# A nanobody against a staphylococcal YlbF family regulator

Starting nanobody: QVQLVESGGGSVQAGGSLRLSCAASGNISRIKILGWFRQAPGKEREGVAALYKSSGSTYYADSVKGRFTVSLDNAKNTVYLQMNSLKPEDTALYYCAATNLWLPFGVLDPDWYPYWGQGTQVTVSA

Target, a YlbF family regulator from Staphylococcus: MYDKAEIIAKAQALSDQIKALETVKEYQKVEQQIHRNHHIDAWMADLKQRQKQSVNLQNYGKMEAFKRSEAEIAEIQQKINALPIVTEFRDAQADANDLLQMMINTMADQLNAAHHKQ

Here is the predicted structure of the unmutated complex.
Amino acid sequence: MYDKAEIIAKAQALSDQIKALETVKEYQKVEQQIHRNHHIDAWMADLKQRQKQSVNLQNYGKMEAFKRSEAEIAEIQQKINALPIVTEFRDAQADANDLLQMMINTMADQLNAAHHKQ
Amino acid sequence: QVQLVESGGGSVQAGGSLRLSCAASGNISRIKILGWFRQAPGKEREGVAALYKSSGSTYYADSVKGRFTVSLDNAKNTVYLQMNSLKPEDTALYYCAATNLWLPFGVLDPDWYPYWGQGTQVTVSA
């Protein structure tokens, strides 16, 4: 007799391993694109500096400047997120997660159906 | 502000295991990535593992792949680092960190993380 919780736990562990593999592959693709494109490298450096400034503005209670800084950060992030290789990375993360959740749910449903049939 | 509190550090012999915890509190709804970092004596702080909060995707430093696992309990807002097959070179002060930026790369670069815990010591003896 298979324990439903034990099967679900094993499927979740496999899901985590597959997600890790997909993330590494897409991360490496993005990293390679950055090395080949100085504009993206410049955008990322700008984003890093603006985040540090934004945190300081919030800590010092400069809420008007903080809100403007966060809007500027969002604009830069949007440009980065619109890059084809970044979109592929985000889609790969979502697709891998959806597929593995479907597999886990299917296994759980089959175990529940078998258990209830007695 | 985001507060991060690590726990679970200690001393073990090589080959042993430890599980670190990091409880996140405060304004945590905007956190996109949670990371584990470490700093050995005389060395620079280095990234160990990271977890993308929304997707659950993870990324590991080459030196810990297959031995360390990061996970998140959303209900408790707690990220864990399961460390197995520990080696003396894993000896370090381990930090939890968080960022509100979603990063397509550089996720193990400490400069991206504005929020840090105080650290918990891990010591692995030969």

The starting design lay against the target's helices, mainly through CDR3. Its W102, P104 and F105 covered a largely hydrophobic patch that included target I34, M44, V86 and F89, while T99, L101, W112 and P114 surrounded target Q51. CDR2 rested near target Y27 and Q93, and R30 in CDR1 formed a salt bridge with target E70. Numbering is sequential along each chain, not by an antibody scheme.

All structures and binding outcomes here are predictions, with no affinity measurements behind them.

## CDR3 and its neighbouring loops

Step 1 combined L34M, S55D and L101I, and computed binding stayed about level. Isoleucine packed against target L47 and Q51 as leucine had, suggesting that either hydrophobic shape could serve there. Binder position 34 had no persistent target contact before or after, and D55 lost serine's contact with target Q93. The starting sequence remained the working design.

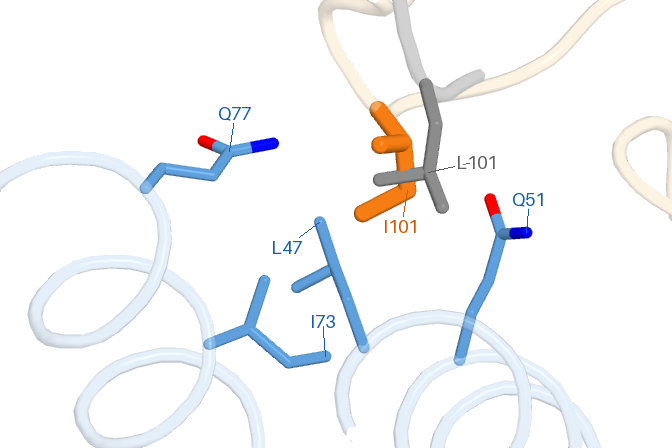
L101I near target L47, Q51, I73 and Q77, with the old side chain gray, the new one orange and target residues blue. Dashes in these pictures mark polar contacts in a single prediction; a bond that most other predictions lack is treated as absent in the text.

Step 2 paired N100E with L101I and ranked lower. I101 kept the packing on target L47 and Q51 and added Q77. Binder N100 had only grazed target Q51, whereas E100 brought a negative charge close to target E70. Since L101I had been tolerated in step 1, repulsion between the glutamates was the likelier cause. The pair was discarded.

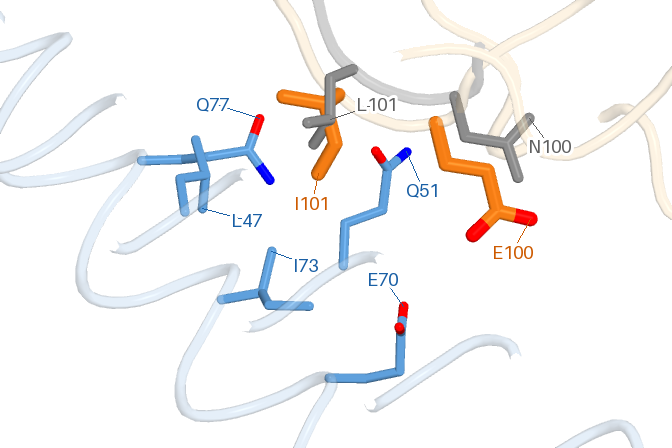
L101I and N100E beside target L47, Q51, E70, I73 and Q77.

With T99S, P104M and F105L in step 3, predicted affinity fell sharply. No reliable pose emerged, so the new contacts were unknown. Binder T99 had hydrogen-bonded to target Q51, P104 had packed on target M44, I80 and V86, and F105 on target Y27, V30, I34 and M44. Replacing both rings with more flexible side chains may have loosened the loop's tip, though no single substitution could be blamed. None was kept.

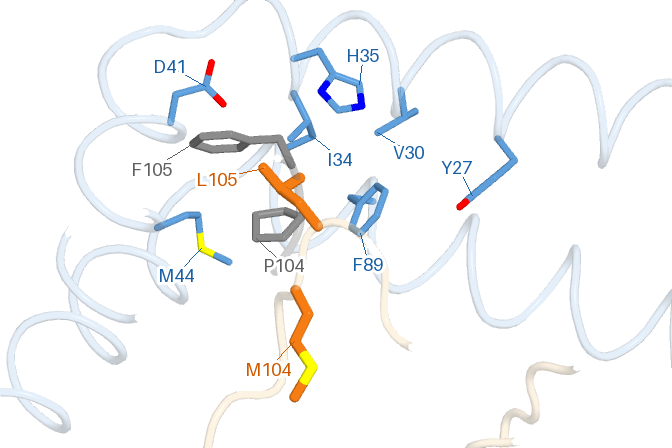
F105L and P104M with target Y27, V30, I34, H35, D41, M44 and F89.

Step 4, comprising Y52R, S55N and W112E, ranked far lower and was dropped. It too could not be placed on the target with confidence. Binder Y52 and S55 had rested on target F89 and Q93 respectively, and W112 had covered target M44, L47 and K48. Exchanging two aromatic residues for charged ones plausibly removed too much nonpolar surface.

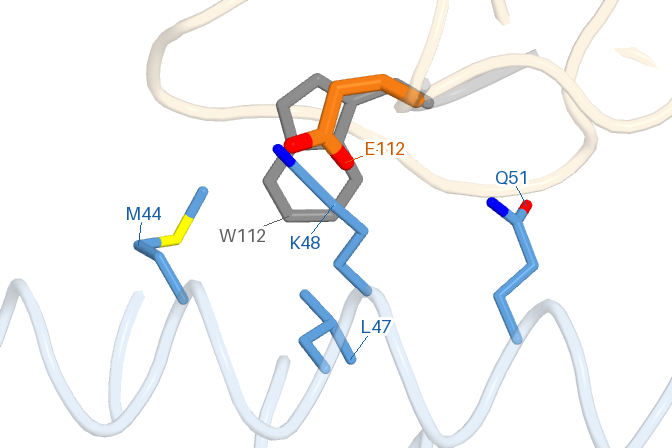
W112E, with the variant laid onto the earlier pose, beside target M44, L47, K48 and Q51.

## The CDR2 edge

Step 5 introduced I28T and T58L, which together were predicted to boost binding. Neither new residue held a lasting contact with the target. Binder T58 had only brushed target A20 and T23, and its neighbour S57 now lost its packing on T23. The contacts did not explain the gain. This variant became the working design.

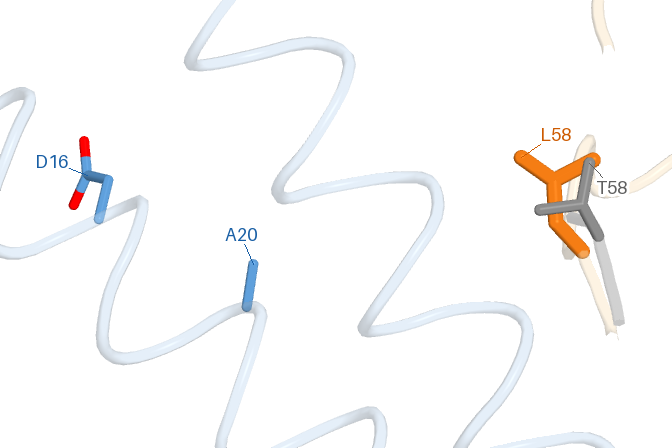
T58L near target D16 and A20.

L58V and T99N, in step 6, left the ranking essentially unchanged. Valine lightly touched target A20 and T23, where leucine had made no regular contact. Asparagine preserved threonine's hydrogen bond to target Q51, suggesting that either small polar side chain could fill that role, although binder W112 lost its backbone bond to Q51. The working design stayed as it was.

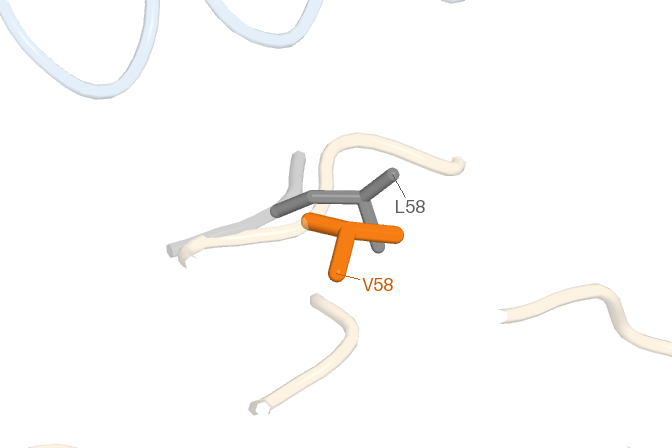
L58V, with no target residue close enough to be drawn.

Computed binding went down in step 7, with Y52I and L58Y. The tyrosine at 58 packed on target N97 and made a backbone hydrogen bond with it, while I52 lost the old ring's light touches on target Y27, F89 and Q93. The pose shifted, and binder W102 gained target N81 but left V86. New contacts at the edge apparently did not repay the disturbance elsewhere, and neither substitution was retained.

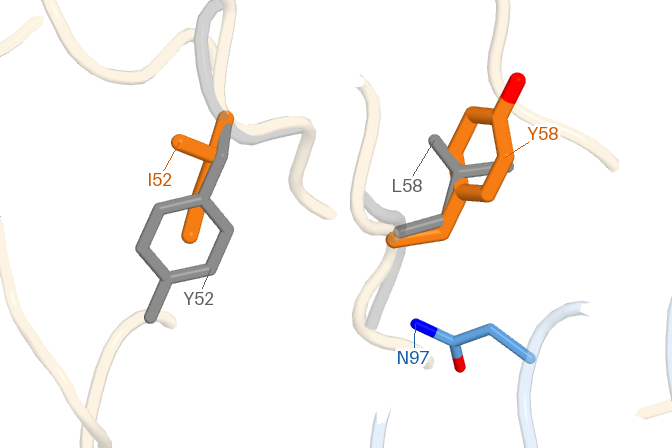
L58Y and Y52I with target N97, the old binder laid onto the new pose.

## The CDR3 tip and the hydrophobic patch

Step 8 brought S55T, P104Y and F105H, and ranked higher. Y104 kept proline's packing on target M44, I80 and V86, extended it to I34 and F89, and hydrogen-bonded to R90. Tyrosine offers both a ring for nonpolar surface and a hydroxyl for a polar neighbour. H105 lay against target H35 instead of I34 and M44, while T55, like serine, only skimmed target Q93 and N97.

The pose moved, giving binder N100 a backbone hydrogen bond to target Q51 but costing W102 its bond to target Q77. Credit could not be divided among the substitutions, and all three entered the working design.

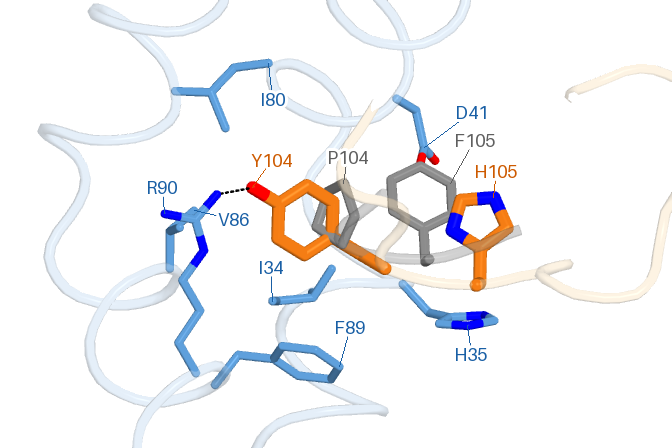
P104Y and F105H among target I34, H35, D41, I80, V86, F89 and R90.

In step 9, Y104P, H105F and V107S raised predicted affinity. The restored P104 covered less than tyrosine had, packing on target I34, M44 and V86, and F105 spread from target H35 to E31 and M44. Binder W102 regained target Q77 and V86, and G106 made a backbone hydrogen bond to target E31. Position 107 had no stable contact as valine or serine.

This became the working design. It differed from the step 5 design only by S55T and V107S, so the net gain traced to one or both, perhaps through an effect on how the loops sat.

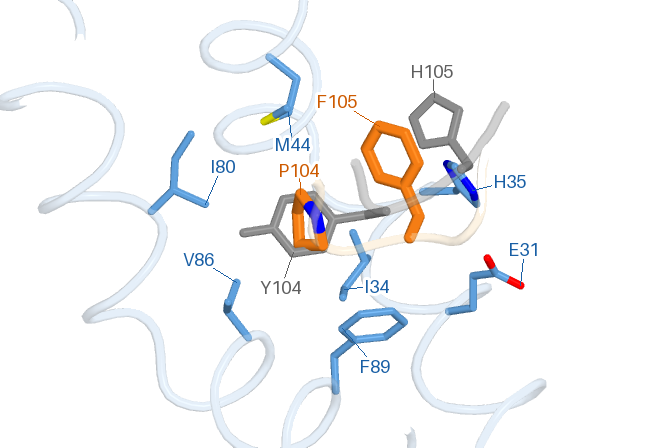
Y104P and H105F among target E31, I34, H35, M44, I80, V86 and F89.

Step 10 tried Y52T with W102L, and computed binding went down steeply. Leucine kept the backbone hydrogen bond to target Q77 but lost tryptophan's packing on V86, F89 and R90. T52 also gave up tyrosine's contact with target Q93. Both smaller side chains seemed unable to span the surfaces that the rings had covered, and both were rejected.

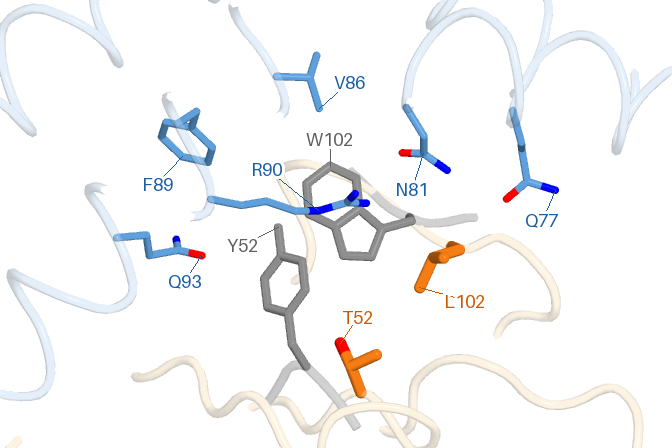
W102L and Y52T with target Q77, N81, V86, F89, R90 and Q93.

T99N, F105R and S107T made up step 11, which ranked much lower. N99 still bonded to target Q51, and T107, like serine, made no sustained contact. R105 kept the packing on target H35 and M44, and added a salt bridge with D41 and a hydrogen bond to the I34 backbone. However, binder N100 and G106 lost their backbone bonds, and P104 left target V86. With T99N tolerated earlier, arginine was a reasonable suspect, since a salt bridge need not repay the cost of partly burying a charge. The set was not kept.

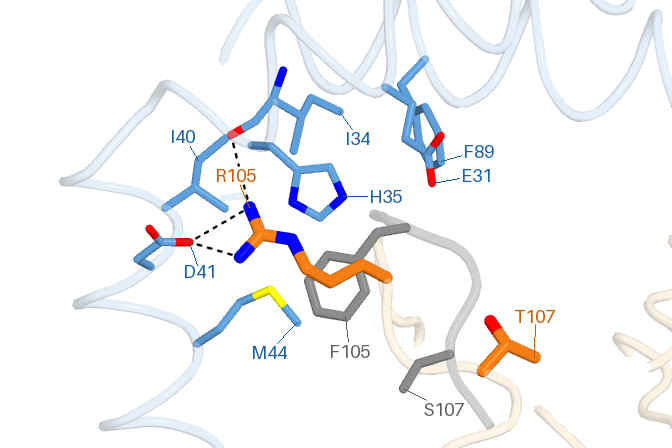
F105R and S107T with target E31, I34, H35, I40, D41, M44 and F89.

## Along CDR3, from its base to its turn

Step 12 joined N100E to L101G and was predicted to diminish binding greatly. No dependable pose was found. Binder N100 had supplied a backbone bond to target Q51, and L101 had packed on target L47 and Q51. Glycine removed that side chain and allowed more backbone motion, while glutamate may again have been repelled by target E70. The working design was unchanged.

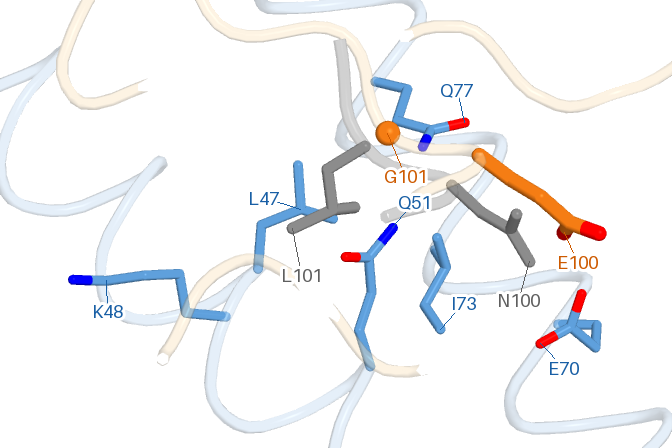
L101G and N100E near target L47, K48, Q51, E70, I73 and Q77.

Predicted affinity fell a long way with G56P, L103D and G106P in step 13. P56 grazed target N97 much as glycine had. D103 pressed a charge against nonpolar target M44, which leucine had only brushed. P106 lost glycine's backbone bond to target E31 and merely touched Q93. Proline has no backbone NH and restricts the chain's shape, so it may have distorted the loop. All three were set aside.

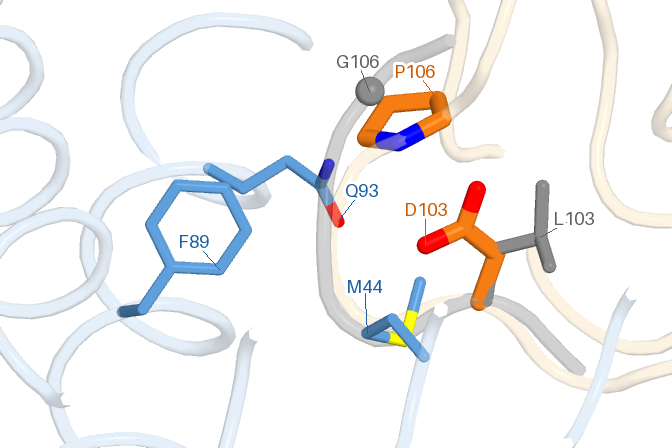
G106P and L103D near target M44, F89 and Q93, the old binder laid onto the new pose.

Step 14 used T55D, N100Q and S107V, and ranked far below the working design, which was retained. D55 lost threonine's faint contact with target Q93 and N97, and V107 was no more engaged than serine. Q100 only grazed target Q51, without asparagine's backbone bond. Binder Y52 and S57 also came away from target Q93. The step removed both residues linked to the earlier gain, so the longer side chain at 100 was only one possible cause.

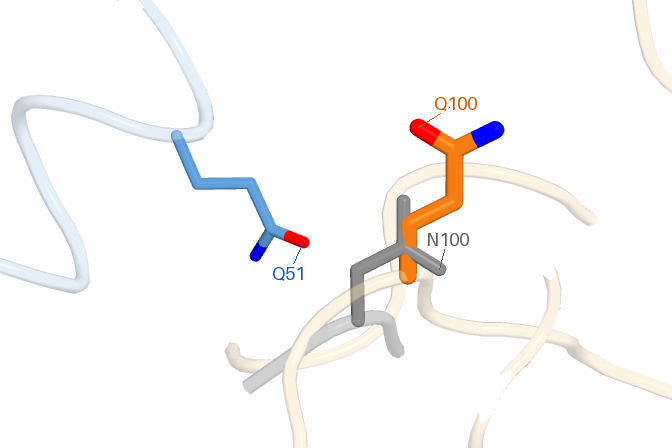
N100Q beside target Q51.

For R30K, L103Y and P104E in step 15, computed binding went down heavily. Lysine kept its positive charge but lost arginine's salt bridge with target E70. Y103 packed on target M44 more fully than leucine had. E104 formed a salt bridge with target R90, yet also lay against hydrophobic I34, M44 and F89, and both it and binder W102 lost target V86. A carboxylate probably suited that patch poorly, although the lost E70 pairing may also have mattered. Nothing was carried forward.

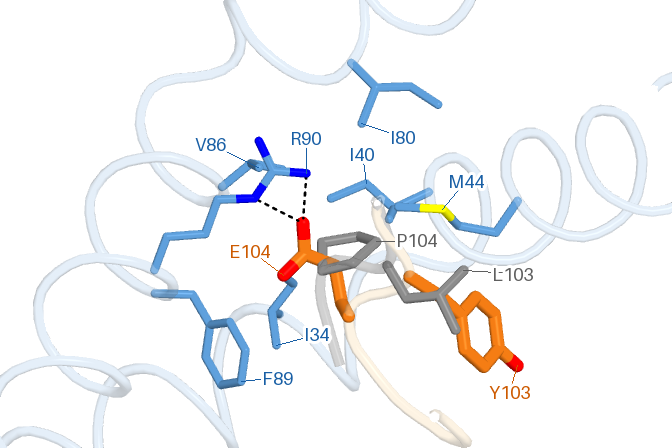
P104E and L103Y with target I34, I40, M44, I80, V86, F89 and R90.

Step 16 combined Y52Q, G106V and P114L, and predicted affinity fell markedly, so the variant was discarded. L114 preserved proline's packing on target Q51 and V55. Q52 lost tyrosine's contact with target Q93, and V106 lost glycine's backbone bond to target E31, only brushing M44. As with proline in step 13, the loop may have been unable to accommodate a residue less flexible than glycine at 106.

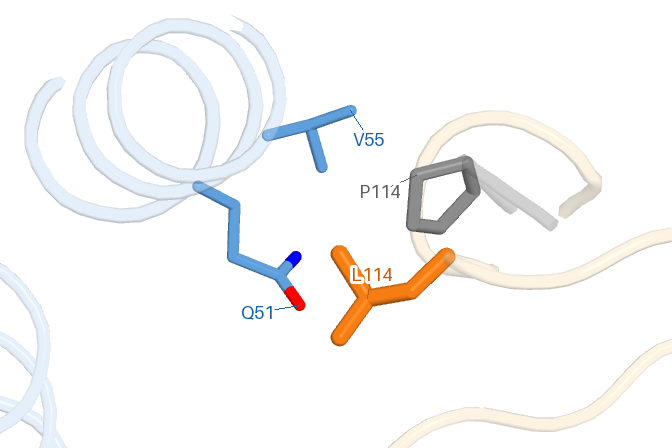
P114L beside target Q51 and V55.

## What this target wants from a binder

The best design was the one from step 9. It ranked far higher than the start and had a confidently predicted interface. Its differences, I28T, S55T, T58L and V107S, all lay outside the main contacts.

Final nanobody: QVQLVESGGGSVQAGGSLRLSCAASGNTSRIKILGWFRQAPGKEREGVAALYKSTGSLYYADSVKGRFTVSLDNAKNTVYLQMNSLKPEDTALYYCAATNLWLPFGSLDPDWYPYWGQGTQVTVSA

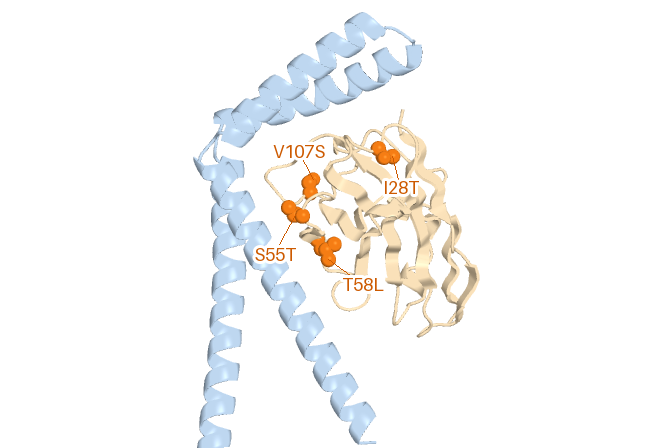
The final complex, target pale blue and binder pale orange, with side chains that differ from the start as orange spheres.

The predictions favored a nonpolar CDR3 tip over target I34, M44, V86 and F89, with a large aromatic at binder 102, proline at 104 and phenylalanine at 105. Tyrosine at 104 with histidine at 105 was also accommodated. Glycine at 106 allowed a backbone bond to target E31.

Around target Q51, they favored a small hydrogen-bonding side chain at binder 99, asparagine at 100, a branched hydrophobic residue at 101 and tryptophan at 112, with P114 against target V55. At the margins, the best design kept binder Y52 on target Q93, R30 paired with target E70 and D111 paired with target K52.

Because substitutions came in groups, the cautions remain inferences. The predictions argued against charges at binder 103 to 105, even when salt bridges formed, against an acid at 100 near target E70, and against giving up the aromatic rings at 52, 102 and 112 or the glycine at 106.